# Editing a nanobody against a mycobacterial serine/threonine protein kinase

The target was a Mycobacterium serine/threonine protein kinase, possibly just one domain of it: MKCTQNNDANGPTVSAYGLYADAAGTKNAFANFTTTFKIQDCPGGKASPGNWWHTADPNTILGQIACGIYKDNEPQVMWSNEQTFVFALIAGQPQGPDLDALYQWWAKHS

The starting binder was a 112-residue nanobody (VHH): EVQLVESGGGLVQAGGSLRLSCVASGITVRNSALAWYRQPPGNERDWVATIANGNTDYADSVKGRFTVSRDNAKNTLYLQMNSLEPEDTATYYCWDFDNQIWGQGTLVTVSS

Folding the sequences together gives this model.
């Protein structure tokens, strides 16, 4: 899993990505990493964990997404792409970027 | 205080069936995001199935053979396991996403 510091002024403070051998490994990564934070609904009342897709192709489920708070009030968004075999997470801070900001960033860049 | 108590594990022959129960207290199963995981002997814990927000999802290795369900009156999550194989041998755990609570686990042994 590769970790990079995100220096975008309005984006996540941390981004981490992992590449897996296949879709099954990707699903397992998502399921196991989502046990590390306290899950809550994504902004707008969206399901967490839940499926995600691009709006232009709603019949193709690309993976799963979950929103939550990691120890010490660190907001995080985790997602998988089962087509590219990637698991990813982004993190913020209690004072910002918060969960809403992270989710908006994810929606823009995924 | 939130507690999850699994039961129903045991020894079963390959091809057999078993139903696991996870009785919850301190939460309402109807409103909760819950999952089953399993830990084969000497291995890491693997995801099995999730029930959340009216939807269910399964690991590819169990899809079509396992069914997760809940009985809201008994505040219980179930895992129905059919067509069991030796590789299904594991300790099975119930997980509550909201409270980050595991049950104690129940051992399933599938003999060939």
């Amino acid at each position: 899993m590769k970790c990079t510091q995100n220096n975008d002024a309005n984006g996540p403070t941390v981004s981490a990505y992992g590449l897996y051998a296949d879709a099954a490994g990707t699903k397992n990564a998502f399921a196991n990493f989502t046990t590390t934070f306290k899950i809550q609904d994504c902004p707008g009342g969206k399901a967490s964990p839940g499926n995600w897709w691009h709006t232009a192709d709603p019949n193709t489920i690309l993976g799963q997404i979950a929103c939550g708070i990691y120890k010490d009030n660190e907001p995080q968004v985790m997602w998988s792409n089962e087509q590219t075999f990637v698991f990813a997470l982004i993190a913020g801070q209690p004072q910002g970027p918060d969960l809403d900001a992270l989710y908006q960033w994810w929606a823009k860049h995924s | 205080e939130v507690q999850l108590v699994e039961s129903g594990g045991g020894l079963v022959q390959a091809g057999g069936s078993l139903r696991l129960s996870c009785v919850a207290s301190g939460i309402t199963v109807r409103n909760s995001a819950l999952a089953w995981y399993r830990q084969p002997p000497g291995n890491e814990r693997d995801w099995v199935a999730t029930i959340a927000n009216g939807n269910t999802d399964y690991a590819d290795s169990v899809k079509g053979r396992f069914t997760v369900s809940r009985d809201n009156a008994k505040n219980t999550l179930y895992l129905q396991m059919n067509s069991l194989e030796p590789e299904d041998t594991a300790t099975y755990y119930c997980w509550d996403f909201d409270n980050q609570i595991w049950g104690q686990g129940t051992l399933v042994t599938v003999s060939s």

The target site comprised a helical stretch from K27 to T36, loop residues from F37 to P49, and the strand residues G50, N51 and Q64. Numbering runs sequentially along each chain, with no antibody scheme applied. Every structure and binding outcome here is a prediction, with no experimental data behind it.

Each variant was built on the baseline, meaning the best design so far. The first baseline was the starting nanobody, which could not be placed reliably on the target.

## W95Q and Q100H

Two edits were made in CDR3, W95Q and Q100H, and the predicted outcome for binding was a decline. Neither design had a dependable pose, so contacts could not explain the difference.

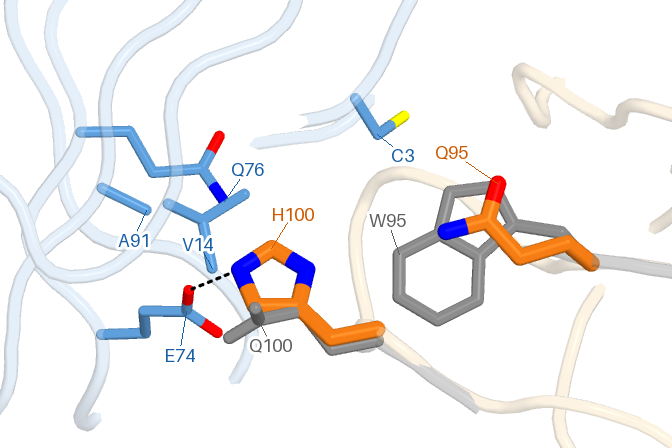
W95Q and Q100H with target residues V14, E74 and Q76, the old binder laid onto the new pose (old side chains gray, new ones orange, target residues blue). These views use one predicted model apiece and draw its polar contacts as dashes; the text follows the consensus of the predictions, so the two can differ.

## N53L and Q100M

After N53L in CDR2 and Q100M in CDR3, the binder showed a loss in predicted affinity. Its placement was still uncertain, leaving no contacts to interpret, and the starting design stayed the baseline.

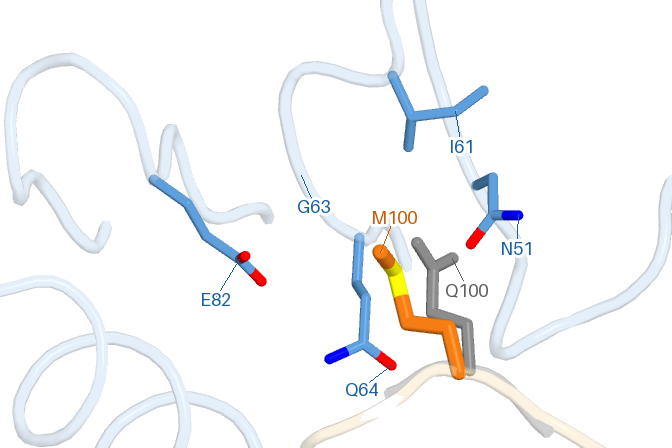
Q100M with target N51, Q64 and E82, the old binder laid onto the new pose.

## N53K and D98N

For the N53K and D98N variant, predicted affinity improved greatly, and a well-defined pose appeared. K53 formed a salt bridge with target D41 and lay against target A47, while N98 in CDR3 hydrogen-bonded to the backbone of target I39.

Lysine plausibly suited the acidic spot on this loop, and asparagine has a side-chain hydrogen-bond donor that aspartate lacks. Neither edit could be credited alone. Both were carried into the new baseline.

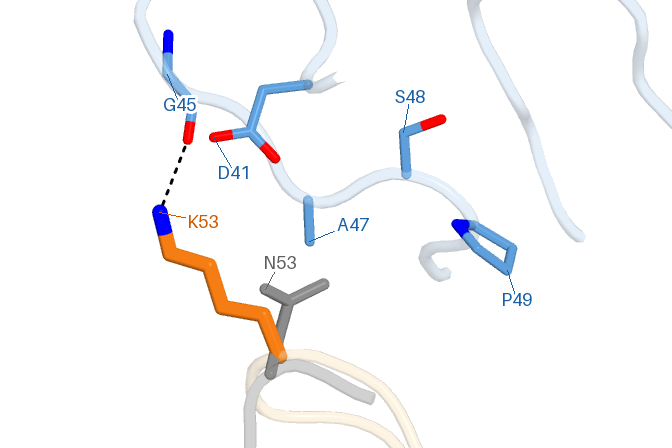
N53K with target D41, A47 and P49.

## F97Y and Q100N

With F97Y and Q100N in CDR3, modelled affinity was sharply lowered relative to the baseline, and the pose became uncertain. F97 had rested against target T34 and I39, sharing a backbone-to-backbone hydrogen bond with the latter. Q100 had hydrogen-bonded to the backbone of target T35 and T36 and lain along target F37 and K38. The shorter asparagine may not have spanned that stretch, though the edits were not separated.

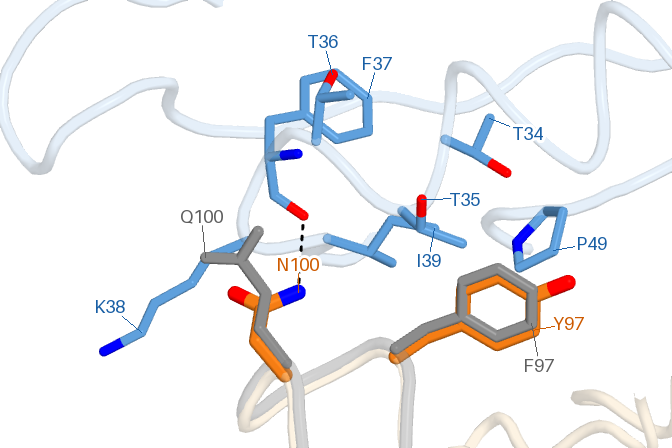
F97Y and Q100N with target T34 through I39 and P49.

## F97L and N98L

Computed affinity following F97L and N98L turned out much lower, with no reliable pose. Leucine at 98 had no side-chain group to bond with the backbone of target I39, and position 97 lost its aromatic ring. Either change could have contributed.

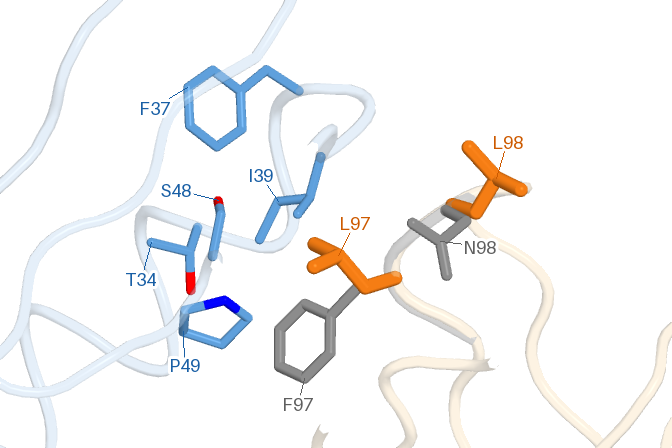
F97L and N98L with target T34, I39 and P49, the variant laid onto the earlier design's pose.

## A33G and F97Y

Following A33G in CDR1 and F97Y, the complex was predicted to be far less stable, and no clear binding mode remained. A33 had only grazed target S48 and P49, so lost contact explained little. Glycine may have loosened CDR1, but its effect could not be told apart from the tyrosine's.

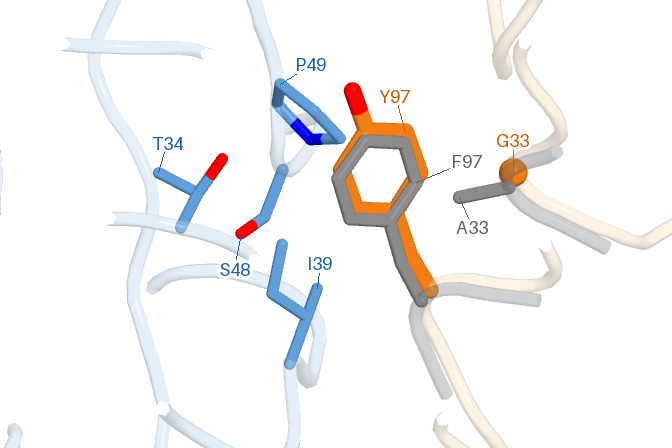
A33G and F97Y with target T34, I39, S48 and P49.

## A52R and N55V

CDR2 received A52R and N55V, and the outcome was a steep decline in predicted binding. R52 still lay against target P49, as alanine had. N55 had hydrogen-bonded to target N51, whereas V55 found no lasting partner. The lost bond, or arginine's bulk in alanine's place, may have been responsible.

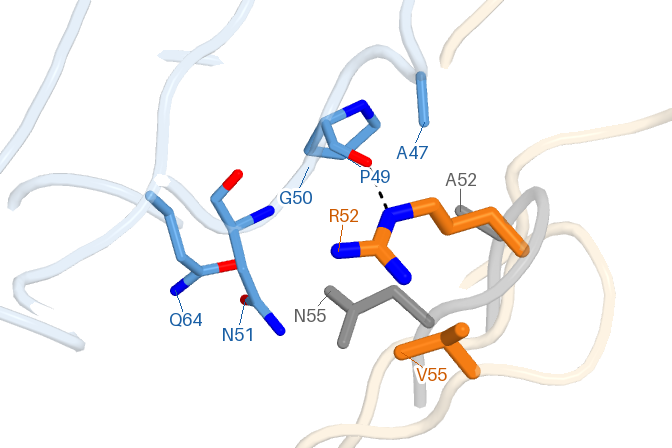
A52R and N55V with target P49, G50 and N51.

## F97L and Q100R

After F97L and Q100R, the binder showed a loss in expected affinity, though it kept a defined pose. L97 touched target I39 and P49 but gave up the backbone hydrogen bond and the contact with target T34. R100 stayed along target F37 and K38 and bonded to the target backbone at T35, but no longer at T36. A new contact between binder W47 and target N28 apparently did not compensate.

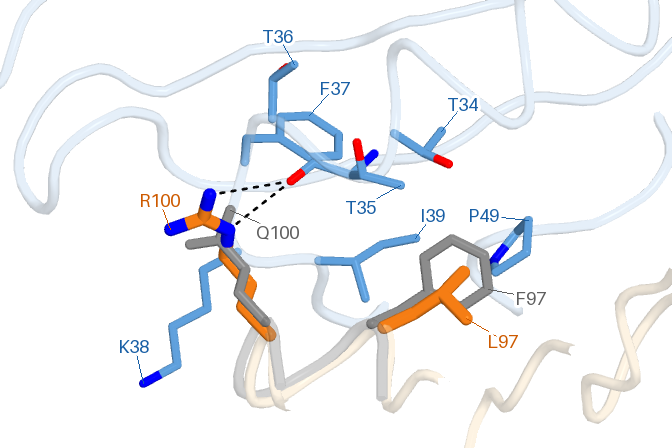
F97L and Q100R with target T34 through I39 and P49.

## K53G and N55D

For the K53G and N55D variant, predicted affinity declined heavily. Glycine removed both the salt bridge to target D41 and the packing against target A47, while D55 merely brushed target N51 where asparagine had hydrogen-bonded. Binder F97 picked up target P49, but the weakened CDR2 contacts probably outweighed that.

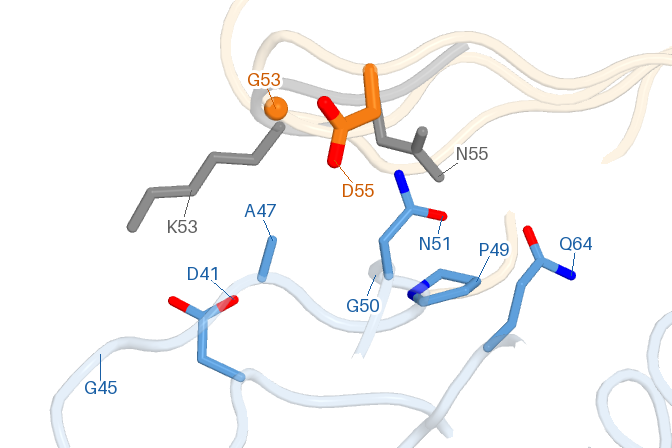
K53G and N55D with target D41, A47 and N51.

## K53V and Q100E

With K53V and Q100E, computed affinity fell far below the baseline, and the nanobody took a different pose. V53, unable to pair with target D41, only skimmed target N32. E100 formed a salt bridge with target K27 but also sat near the like charge of target E82. The new ion pair seemed a poor trade for the earlier arrangement.

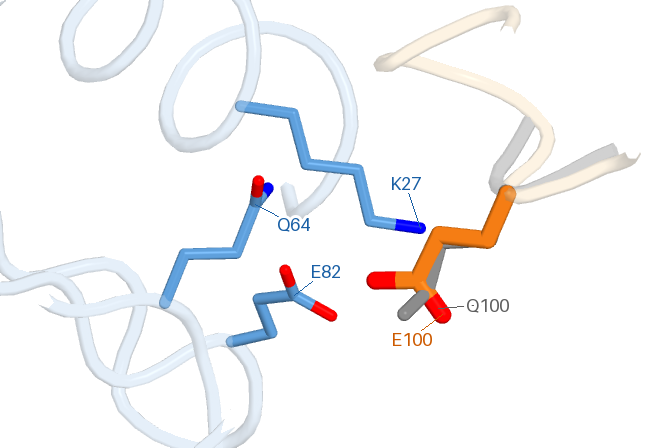
Q100E with target K27, Q64 and E82, the old binder laid onto the new pose.

## T50V and W95S

Predicted affinity following T50V and W95S turned out far lower, and the binder had no trustworthy placement. Binder T50 in CDR2 had been in marginal contact with target P49, while W95 had pressed against target T35. Losing the large indole ring looked the likelier cause, although removing threonine's hydroxyl may also have mattered.

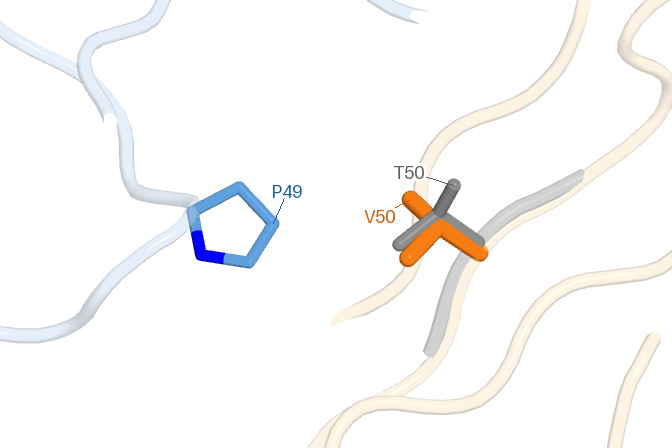
T50V with target P49, the variant laid onto the earlier design's pose.

## A52I and D57Q

Following A52I and D57Q in CDR2, the modelled complex was much less stable. I52 only brushed target S48 and P49, where alanine had sat against the proline. D57 had formed a salt bridge with target K27 while lying near the like charge of target E82, and Q57 hydrogen-bonded to target N51 instead.

Elsewhere, binder R45 gained a backbone hydrogen bond to target N32, but F97 lost its contact with target T34 and its backbone bond to target I39. The branched isoleucine may have nudged the binder enough to disturb CDR3.

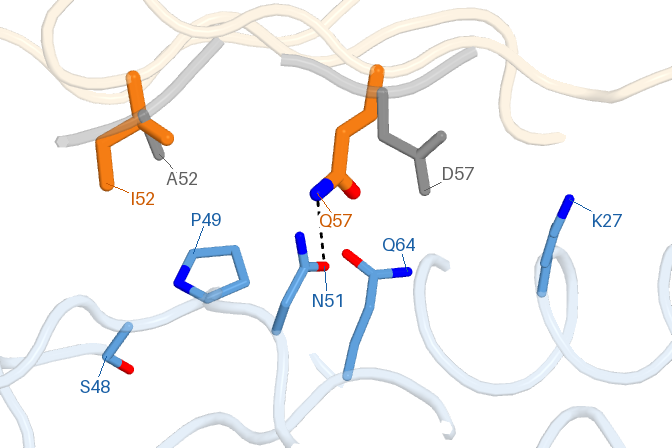
A52I and D57Q with target K27, S48, P49 and N51.

## R30S and N98D

The binder received R30S and N98D, and the predicted outcome was a large decline in binding, with the pose unresolved. R30 in CDR1 had made no consistent target contact, whereas N98 had bonded to the backbone of target I39. That pointed to the return of aspartate at 98, without excluding an indirect role for R30.

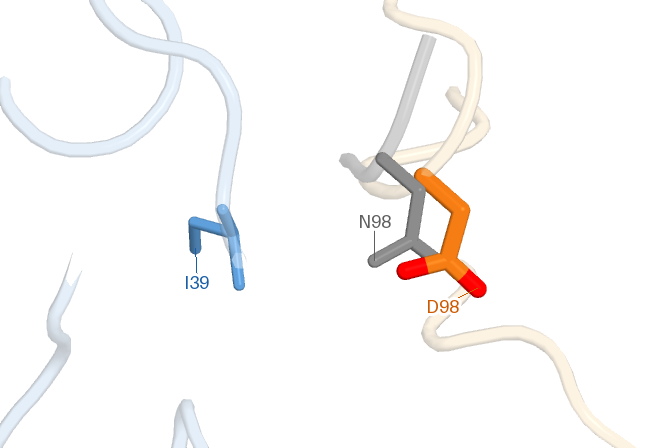
N98D with target I39, the variant laid onto the earlier design's pose.

## W95N and Q100M

After W95N and Q100M, the binder showed a severe loss in computed affinity and could no longer be placed reliably. Asparagine offered target T35 much less surface than tryptophan had, and methionine could not reproduce glutamine's hydrogen bonds to the backbone of target T35 and T36. Either could have loosened the hold on the end of the helix.

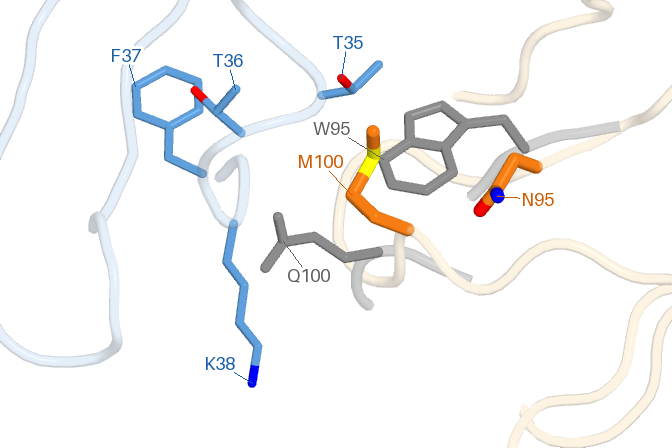
W95N and Q100M with target T35 through K38, the variant laid onto the earlier design's pose.

## D57L and F97Y

For the D57L and F97Y variant, predicted affinity improved. L57 gave up the salt bridge to target K27 and settled against target P49 and G50, which also removed a negative charge from beside target E82. Y97 kept the backbone bond and packing with target I39 and exchanged target T34 for P49. Binder T50 now rested against that proline too, and framework D60 shifted its packing from target A24 to K27.

Fuller coverage of the proline and less charge repulsion plausibly explained the gain, though neither edit was isolated. Since tyrosine was accommodated here, its earlier losses may have owed more to Q100N and A33G, or it may have depended on L57. Both edits joined the baseline.

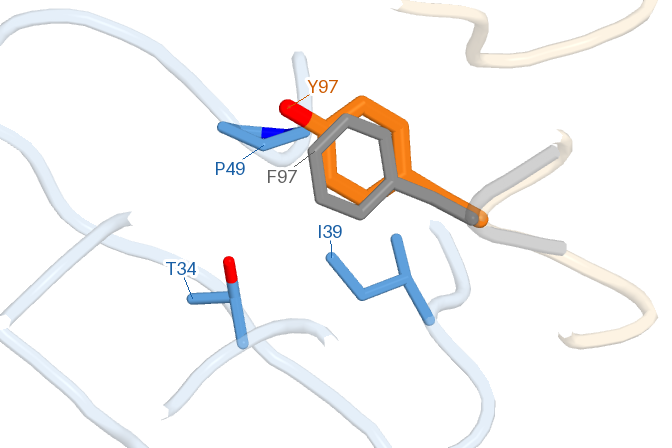
F97Y with target T34, I39 and P49.

## V29I and Q100M

With V29I and Q100M, expected affinity was neither appreciably raised nor lowered. Position 29 in CDR1 had no lasting target contact with either side chain. M100 lost glutamine's hydrogen bonds but lay along target T36, F37 and K38, so packing may have made up the difference. This suggested that W95N had been the costlier partner in the earlier pairing with Q100M. The baseline stayed as it was.

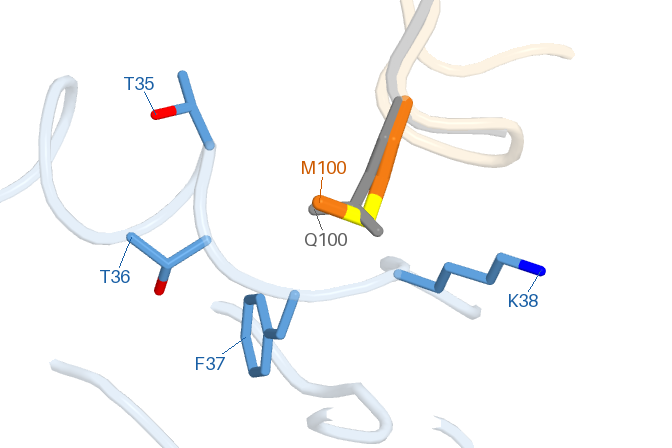
Q100M with target T35, T36, F37 and K38.

## L57R and N98G

Modelled affinity following L57R and N98G turned out far lower, with no dependable pose. Arginine put a long, charged side chain where leucine had covered target P49 and G50. Glycine removed the amide that had bonded to the backbone of target I39 and may have made CDR3 more flexible. Either could have accounted for the loss, and neither was kept.

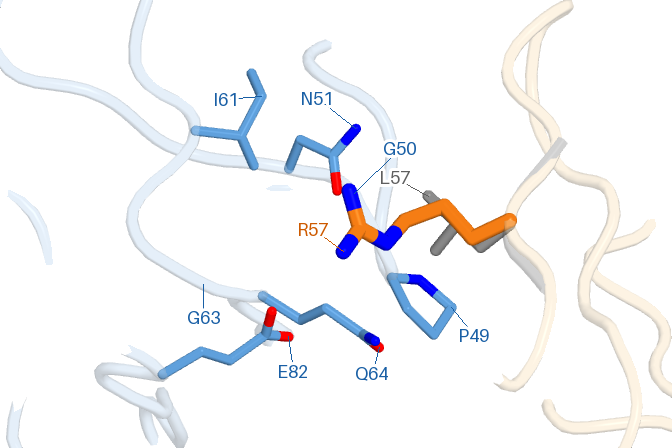
L57R with target P49, G50, N51 and E82, the variant laid onto the earlier design's pose.

## The design with N53K, D57L, F97Y and D98N

The best design overall carried these four edits and was predicted to bind far better than the start, with a well-defined interface: EVQLVESGGGLVQAGGSLRLSCVASGITVRNSALAWYRQPPGNERDWVATIAKGNTLYADSVKGRFTVSRDNAKNTLYLQMNSLEPEDTATYYCWDYNNQIWGQGTLVTVSS

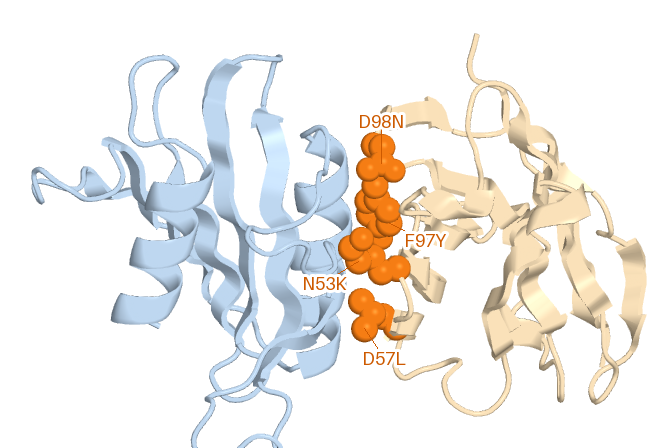
The whole final complex, with the target pale blue, the binder pale orange and the side chains from N53K, D57L, F97Y and D98N as orange spheres.

## What this target wants from a binder

The predictions favored a CDR3 lying along target T35 to I39 and hydrogen-bonding to its backbone. That meant tryptophan at 95 against target T35, an aromatic ring at 97 beside target I39, and asparagine at 98 to bond with the I39 backbone. Position 100 suited a long, uncharged side chain, with glutamine and methionine faring about equally.

In CDR2, they favored lysine at 53 for target D41, and a snug surface around target P49 made of threonine at 50, a small residue at 52 and leucine at 57. Asparagine was best kept at 55, although its bond to target N51 was not among the final contacts. The framework covered the target helix, with binder Y37, W47 and W102 around target A31 and T35, and binder D60 in a salt bridge with target K27. Those framework positions were never varied.

Because edits always came in pairs, each preference remained an inference. With that caveat, the predictions argued against shrinking W95, putting leucine at 97, replacing the amide at 98, shortening or charging residue 100, removing the positive charge at 53, adding bulk at 52, and placing arginine at 57 or glycine at 33.